# Nanobody mutations at the interface with an OmpA family protein

Target, an OmpA family protein from Trabulsiella odontotermitis: NVSEIQLIGFTDAIGSRDANLRLSEARADTVRSLLIAQGIKPEMINNTMGQGVAQTAEGCGTRASQQDAGCNANSRRVDILVRGN

Starting nanobody, numbered sequentially along the chain: DVQLQESGGGLVQAGGSLRLSCAASGSVSDARLMGWWRQAPGKEREFVARITSDGTTYLADSVKGRFTISIDSAENTLALQMNRLKPEDTAVYYCFAYYNWLYWGQGTQVTVSS

Computed backbone of the complex, before any changes:
Amino acid sequence: NVSEIQLIGFTDAIGSRDANLRLSEARADTVRSLLIAQGIKPEMINNTMGQGVAQTAEGCGTRASQQDAGCNANSRRVDILVRGN
Amino acid sequence: DVQLQESGGGLVQAGGSLRLSCAASGSVSDARLMGWWRQAPGKEREFVARITSDGTTYLADSVKGRFTISIDSAENTLALQMNRLKPEDTAVYYCFAYYNWLYWGQGTQVTVSS
């Protein structure tokens, strides 16, 4: 049984740190809204936050170039953490 | 469950310094990342700083150059050194730690008087 959910957003390294913090938060909020629309009770989602640039984006370029797009793809994500009773 | 407890908050004059500490019931070396968020009354929470397991730090632009985040493995604590404090740094500061789950402390009040 799922009883608690946490959503943690991340970005690639493209853009400024402050923009990436905001983007990562917005990503997590979008996933939260989708889960609620699918019937997840809001009180089950006990944390929704952004963490900015993912550690997996270290070493990738900071520009939106074709070379950097593939390197950064795994960093653009939301971690969905679940616990049950 | 990991429990986190902040300490070191208080009242300080602008220009002063304060050091926050976060004690964890789990090993700080096992955390994927740890850090600090803050929230002033009536405002949205604000990222302050984080440190990853490899020692890489990440600070918000508003505190970069003034705040330093560190882990003390021997004391099993996370620390936030806050220098050149400004009234806009006034907030409740929350420690967090991400293992396979994200845990929060209860928060410690920092008040910077002008």
């Amino acid at each position: 049984n799922v009883s608690e959910i946490q959503l943690i957003g991340f970005t690639d390294a493209i853009g400024s740190r402050d923009a990436n913090l905001r983007l990562s938060e917005a990503r997590a909020d979008t996933v939260r809204s989708l889960l609620i629309a699918q019937g997840i009770k809001p009180e089950m989602i006990n944390n929704t936050m952004g963490q900015g640039v993912a550690q997996t984006a270290e070493g990738c370029g900071t520009r939106a170039s074709q070379q950097d797009a593939g390197c950064n793809a795994n960093s653009r994500r939301v971690d969905i953490l679940v616990r049950g009773n | 469950d990991v429990q986190l407890q902040e300490s070191g908050g208080g009242l300080v004059q602008a220009g002063g310094s304060l050091r926050l500490s976060c004690a964890a019931s789990g090993s700080v070396s096992d955390a994927r990342l740890m850090g600090w968020w803050r929230q002033a009354p009536g405002k949205e929470r604000e990222f302050v700083a984080r440190i990853t397991s490899d020692g890489t730090t990440y600070l918000a632009d508003s505190v970069k150059g003034r705040f330093t985040i560190s882990i003390d493995s021997a004391e099993n604590t996370l620390a936030l050194q806050m220098n050149r404090l400004k009234p806009e740094d006034t907030a409740v500061y929350y420690c967090f730690a991400y293992y396979n789950w994200l845990y929060w402390g209860q928060g410690t009040q920092v008040t910077v008087s002008s």

All structures and changes in binding were computed predictions, not laboratory measurements.

## 1. L to P at position 102

Binder L102, in CDR3, made a backbone hydrogen bond to target Q6 and lay against target I8 and M49. Introduced into the starting design, proline produced a large loss in predicted binding and was discarded. No reliable complex emerged. Proline lacks an amide hydrogen and restricts the backbone, which may have disrupted the bond to Q6.

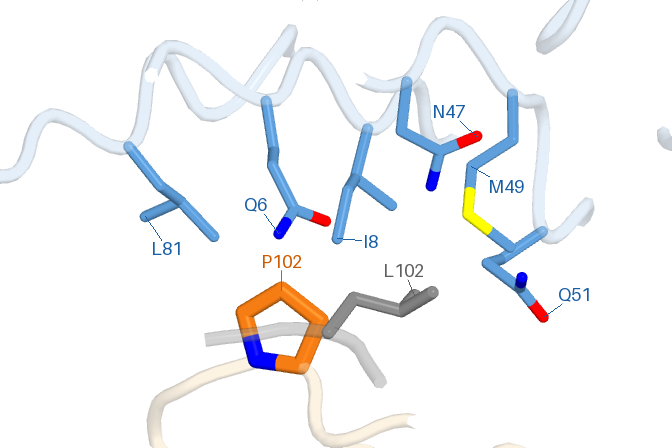
L to P at position 102, with the old side chain gray, the new one orange and target residues, including Q6, I8 and M49, blue. The close-ups each come from a single predicted structure, whose polar contacts are dashed; the text follows the consensus of the predictions, so the two can differ.

## 2. Y to D at position 103

Binder Y103, in CDR3, hydrogen-bonded to target R83. Given aspartate here, the nanobody was expected to bind about as well, and the starting design remained the current lead. D103 found no stable partner, suggesting that the tyrosine's hydrogen bond contributed little.

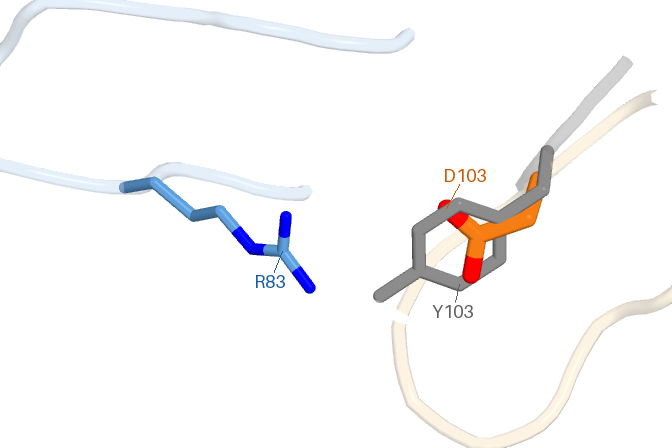
Y to D at position 103, beside target R83.

## 3. R to H at position 50 and W to T at position 101

Binder R50, in CDR2, hydrogen-bonded to the backbone of target Q51 and V53. Binder W101, in CDR3, covered target E4, I5, Q6, L81, V82 and R83. Computationally, the double mutant bound far less favorably than the current lead and was dropped. It could not be placed with confidence. The smaller side chains probably could not maintain these contacts, although their effects were not separated.

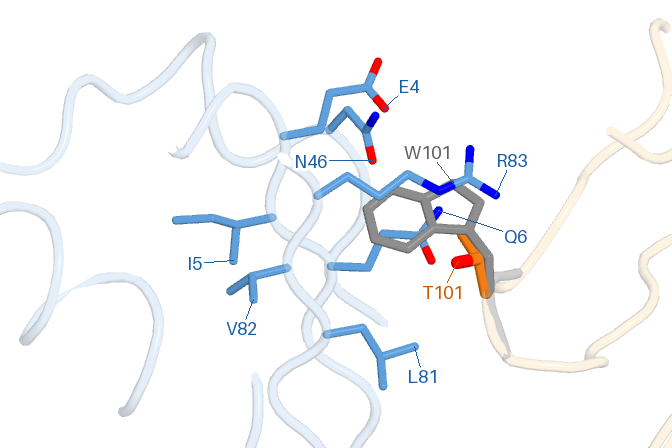
W to T at position 101, laid onto the earlier pose, near target E4, Q6, L81 and R83.

## 4. T to S at position 57

Binder T57, in CDR2, had no consistent contact with the target. The serine candidate's predicted binding was judged equivalent to that of the current lead, so threonine stayed. S57 only grazed target E58, and the lost methyl group appeared unimportant.

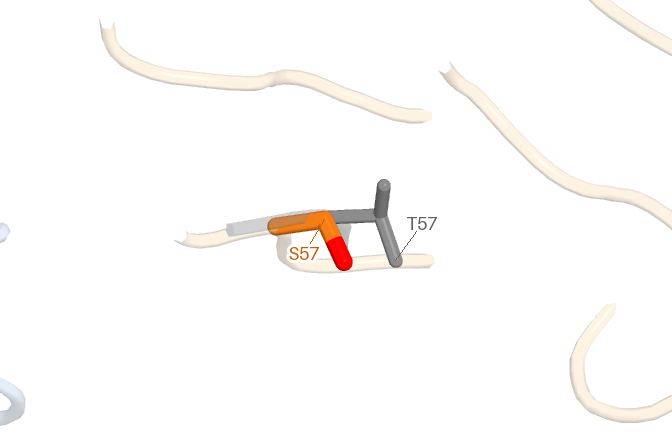
T to S at position 57, with no target residue close enough to draw.

## 5. Y to L at position 58 and Y to R at position 98

Binder Y58, in CDR2, rested on target R17, G52 and V53. Binder Y98, in CDR3, contacted target I8 and L81 and hydrogen-bonded to target D79. Together, the mutations produced a gain in predicted binding, and this candidate became the current lead.

R98 still lay against I8 and L81 but now formed a salt bridge with D79, while L58 touched only R17. Arginine plausibly suited its site because its aliphatic stem could cover nonpolar residues while its charged tip met the carboxylate. This comparison could not assign the gain to either mutation.

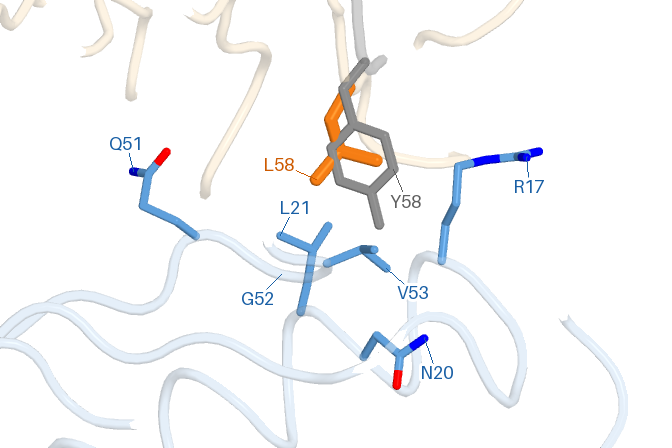
Y to L at position 58, near target R17, L21, G52 and V53.

## 6. F to T at position 96

Binder F96, in CDR3, sat against target M49 and Q51. With threonine in its place, the nanobody was expected to bind less well, and phenylalanine was retained. T96 made no lasting target contact, probably because it was too short to reach the surface that the ring had covered.

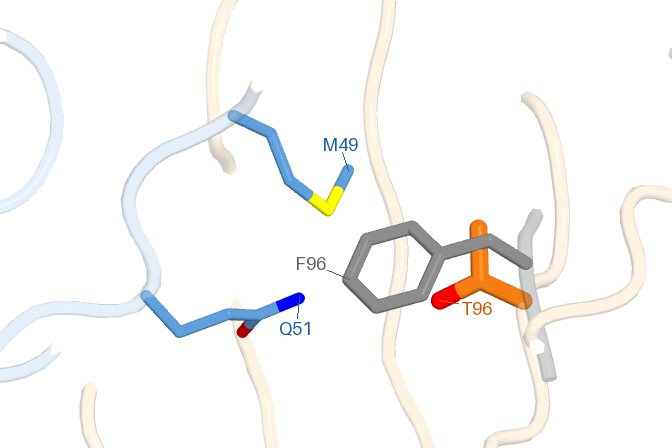
F to T at position 96, beside target M49 and Q51.

## 7. L to W at position 58

Binder L58 contacted only target R17. Computationally, the tryptophan candidate bound unfavorably compared with the current lead and was set aside. W58 spread over target R17, L21, Q51 and G52, but binder L33 lost target F10 and binder L102 lost target N47. The bulky indole may have gained its contacts at the expense of the fit elsewhere.

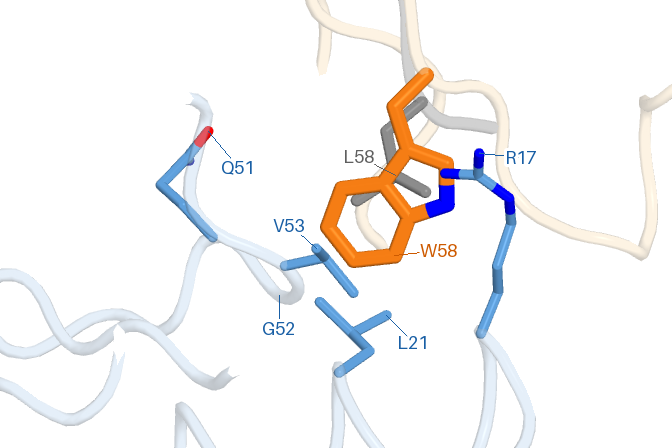
L to W at position 58, near target R17, L21, Q51 and G52.

## 8. A to L at position 31

Binder A31, in CDR1, had no regular partner on the target. Modelled binding of the leucine candidate was judged equivalent, and the current lead stood. L31 also failed to engage the target, so the added hydrophobic bulk apparently had nothing to rest on.

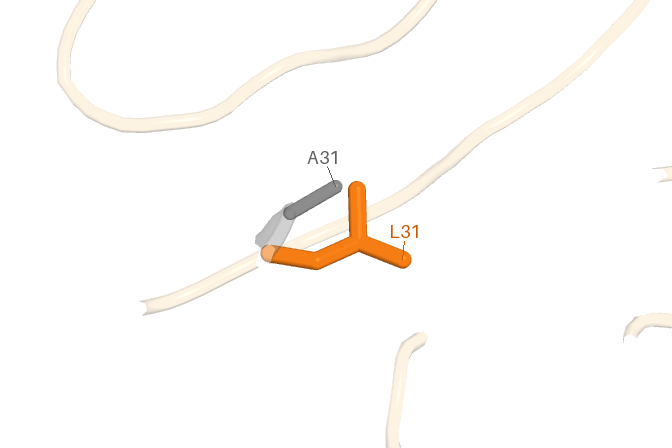
A to L at position 31, with no target residue within drawing range.

## 9. R to G at position 98

Binder R98 paired with target D79 and lay along target I8 and L81. Introduced into the current lead, glycine produced a large loss in predicted binding and was rejected. All of these contacts disappeared, as did that between binder L33 and target F10. Losing both the salt bridge and the packing was the likely cause, perhaps compounded by a more flexible loop.

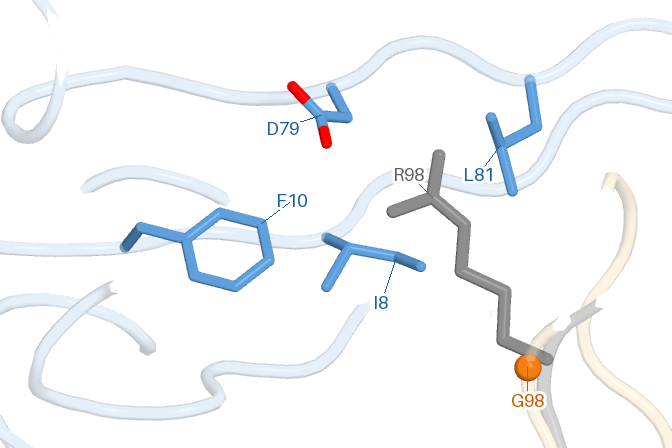
R to G at position 98, near target I8, F10, D79 and L81.

## 10. L to F at position 58

Binder L58 leaned on target R17. Given phenylalanine instead, the nanobody was expected to bind much as before, and leucine was kept. F58 reached target R17, L21, G52 and V53, while binder L102 lost target N47 and M49. These changes may have offset each other; broader contact at position 58 again brought no predicted advantage.

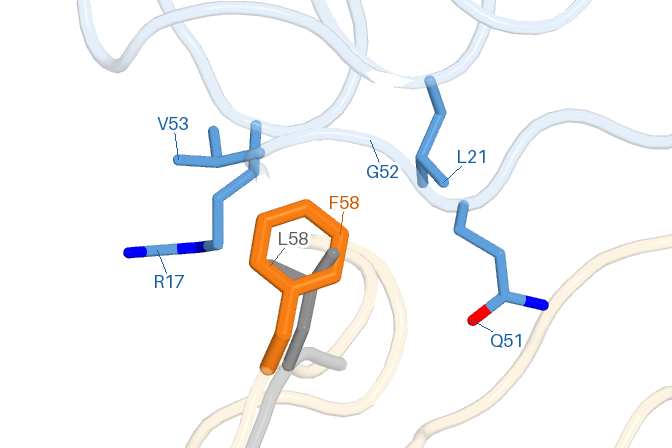
L to F at position 58, near target R17, L21, G52 and V53.

## 11. L to I at position 102

In the current lead, binder L102 touched target N47 and M49 and bonded through its backbone to target Q6. Computationally, the isoleucine candidate bound comparably and was not adopted. I102 preserved the hydrogen bond and contacted target Q6, I8, M49 and L81, although binder R98 lost L81. A similar aliphatic side chain apparently served equally well.

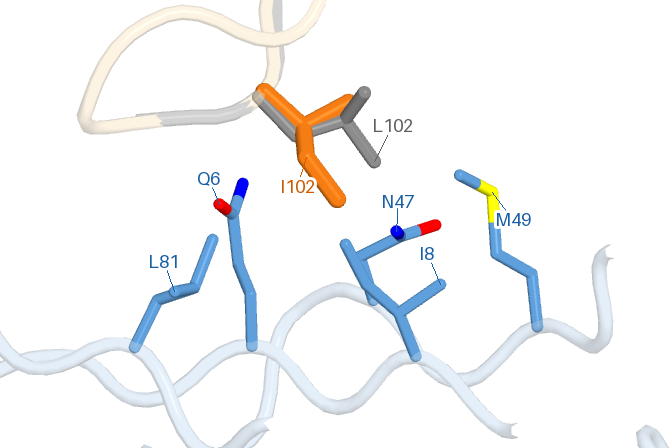
L to I at position 102, near target Q6, I8, M49 and L81.

## 12. D to S at position 54 and W to A at position 101

Binder D54, in CDR2, touched and hydrogen-bonded to target Q55, while binder W101 spanned target strand residues E4 to Q6 and L81 to R83. The candidate's predicted binding was judged far worse, and neither mutation was kept. No dependable binding arrangement was found. Removal of the broad indole surface was a plausible cause, but a contribution from position 54 could not be excluded.

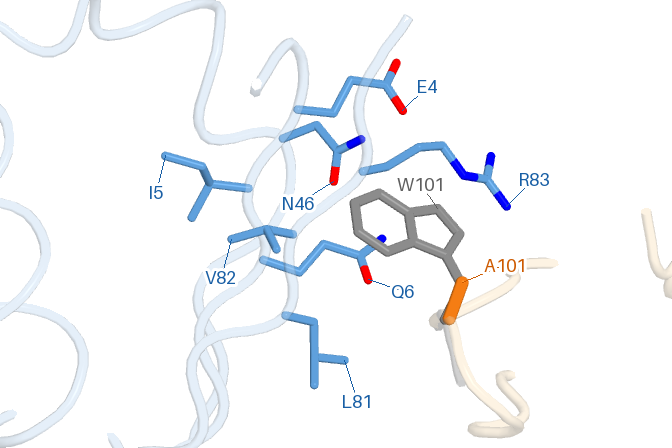
W to A at position 101, superimposed on the earlier pose, near target E4, Q6, L81 and R83.

## 13. R to K at position 98

Binder R98 combined a salt bridge to target D79 with packing against target I8 and L81. Lysine produced a loss in predicted binding, so arginine remained. K98 retained all of these interactions, and the contacts therefore did not explain the result. Arginine's flat guanidinium group may have offered better hydrogen-bonding geometry than lysine's amine.

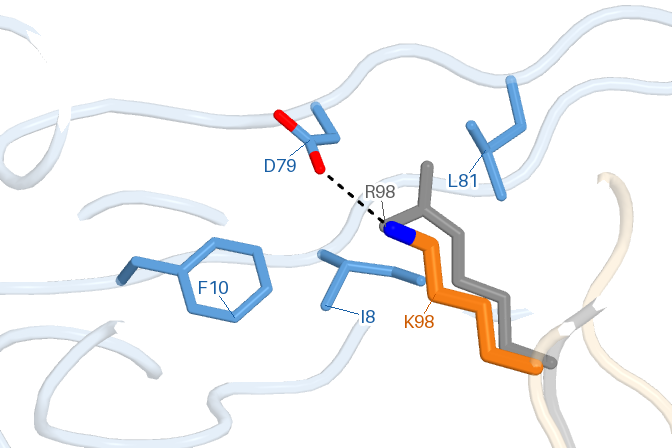
R to K at position 98, near target I8, F10, D79 and L81.

## 14. F to W at position 96 and W to K at position 101

Binder F96 contacted target M49 and Q51, and binder W101 lay across the target strands carrying Q6 and R83. With both mutations, the nanobody was expected to bind far worse, leaving the current lead unchanged. Its placement was too uncertain to assign contacts. Crowding at position 96, or exchanging an aromatic ring for a positive charge near target R83, could have been responsible.

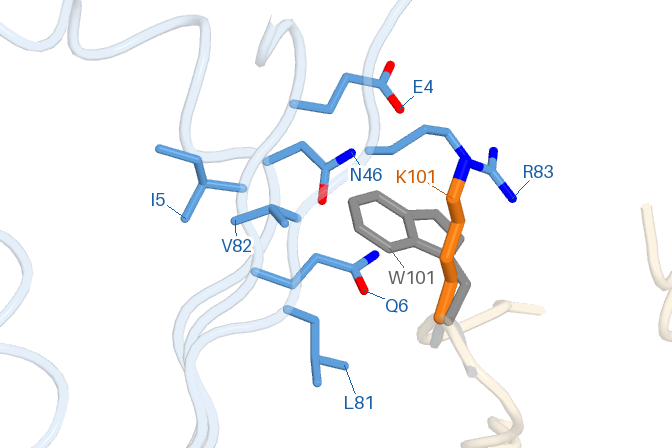
W to K at position 101, laid onto the earlier pose, near target E4, Q6, L81 and R83.

## 15. F to L at position 96 and L to K at position 102

Binder F96 and L102 both rested on target M49. F96 also touched target Q51, while L102 touched target N47 and made its backbone bond to target Q6. Computationally, this candidate bound much less favorably than the current lead and was discarded. It yielded no reliable complex. A smaller side chain and a new charge may have disrupted the nonpolar packing around M49, though neither mutation was tested alone.

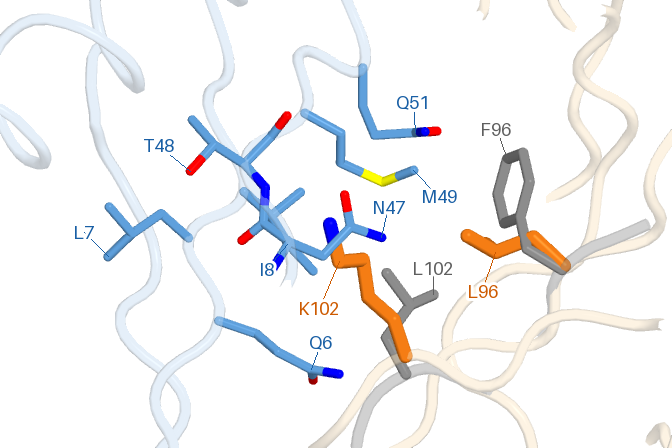
F to L at position 96 and L to K at position 102, overlaid on the earlier pose, near target Q6, I8, M49 and Q51.

## 16. V to I at position 28 and L to Y at position 58

Binder V28, in CDR1, had no stable target contact, and binder L58 touched target R17. The candidate, which restored the original tyrosine, was judged worse in predicted binding and was not retained.

I28 remained unengaged. Y58 contacted target R17, L21, G52 and V53 and hydrogen-bonded to the backbone of R17 and V53. Among shifts elsewhere, binder R45 and L102 lost target N47, and binder F96 lost target M49. Tyrosine may have disturbed the wider fit, although an effect of position 28 remained possible.

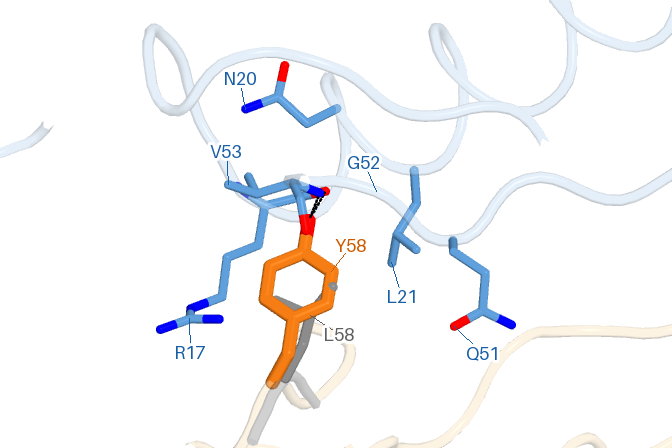
L to Y at position 58, near target R17, L21, G52 and V53.

## 17. L to F at position 33

Binder L33, in CDR1, lay against target F10 and Q51. Introduced into the current lead, phenylalanine produced a gain in predicted binding and was carried forward. F33 kept both contacts and added target I8, while binder R50 regained a hydrogen bond to the backbone of target Q51. The larger ring probably covered the hydrophobic patch at I8 and F10 more fully.

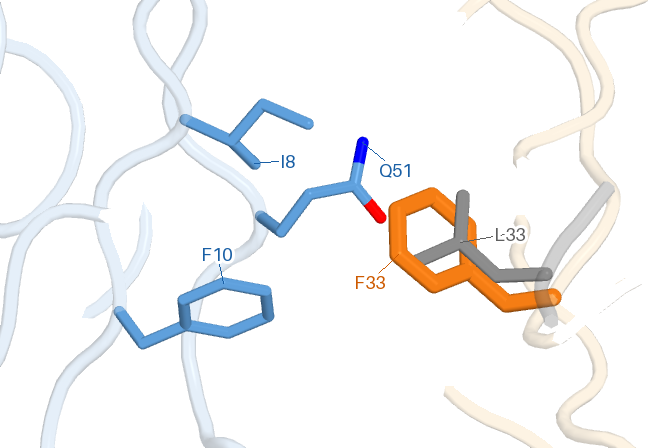
L to F at position 33, beside target I8, F10 and Q51.

## 18. L to Q at position 102

Binder L102 now contacted target M49 and held its backbone bond to target Q6. Given glutamine, the nanobody was expected to bind worse, so leucine stayed. Q102 kept the bond but touched target I8 instead of M49, while binder F33 lost I8 and binder F96 lost M49. A polar amide seemed poorly suited to this hydrophobic cluster.

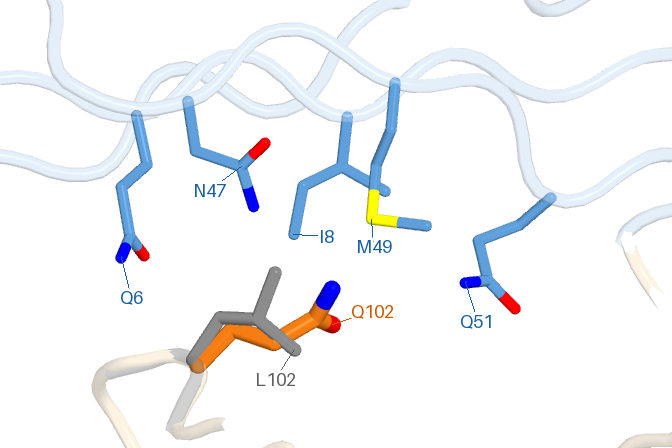
L to Q at position 102, near target Q6, I8 and M49.

## 19. L to M at position 59

Binder L59, in CDR2, made only marginal contact with target R17. Computationally, the methionine candidate bound comparably to the current lead and was not adopted. M59 formed a backbone hydrogen bond to R17, while binder R45 lost its packing against target M49, possibly cancelling any benefit.

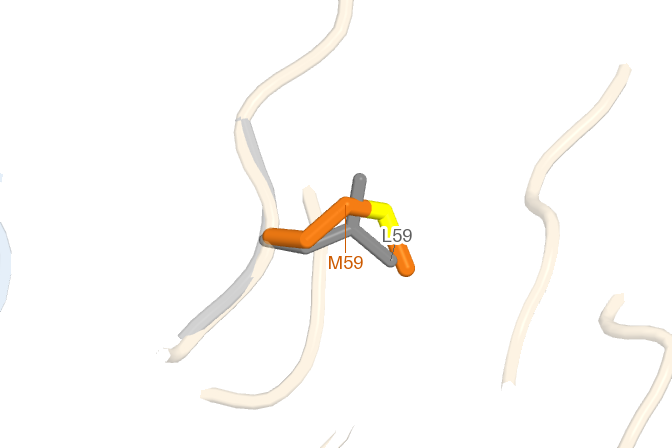
L to M at position 59, with no target residue near enough to show.

## Final design and predicted preferences of the target

The best design carried L to F at position 33, Y to L at position 58 and Y to R at position 98. Its predicted binding was far better than that of the starting nanobody, and its interface was modelled with moderate confidence.

Final sequence: DVQLQESGGGLVQAGGSLRLSCAASGSVSDARFMGWWRQAPGKEREFVARITSDGTTLLADSVKGRFTISIDSAENTLALQMNRLKPEDTAVYYCFARYNWLYWGQGTQVTVSS

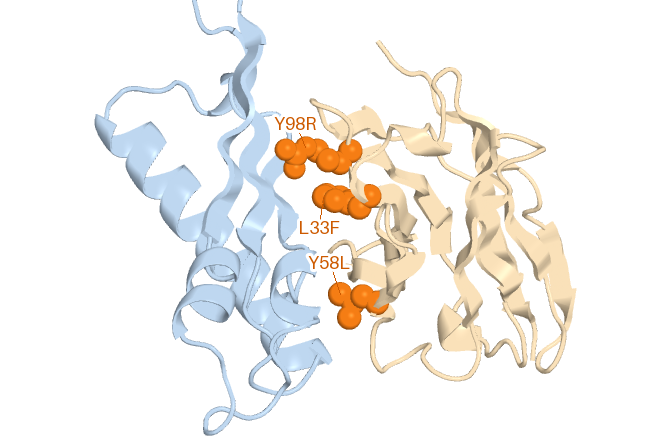
The final complex, with the target pale blue, the binder pale orange and side chains that differ from the start as orange spheres.

The predictions favored hydrophobic coverage of the target strands around I8, F10 and M49, provided by phenylalanines at binder positions 33 and 96 and leucine or isoleucine at 102, with its backbone bonded to target Q6. At binder position 98, they favored arginine paired with target D79; lysine's charge was not a full substitute. Binder W101 appeared to anchor the strands at target Q6 and R83, since every candidate lacking it fared far worse, although each carried a second mutation. Binder R50 and D54 supplied hydrogen bonds whose individual value was not isolated.

At binder position 58, leucine or phenylalanine sufficed, whereas tryptophan and probably tyrosine were disfavored despite touching more of the target. The single mutations at binder positions 31, 57, 59 and 103 made little difference. The predictions argued against threonine at binder position 96, glycine at 98, and proline or polar side chains at 102.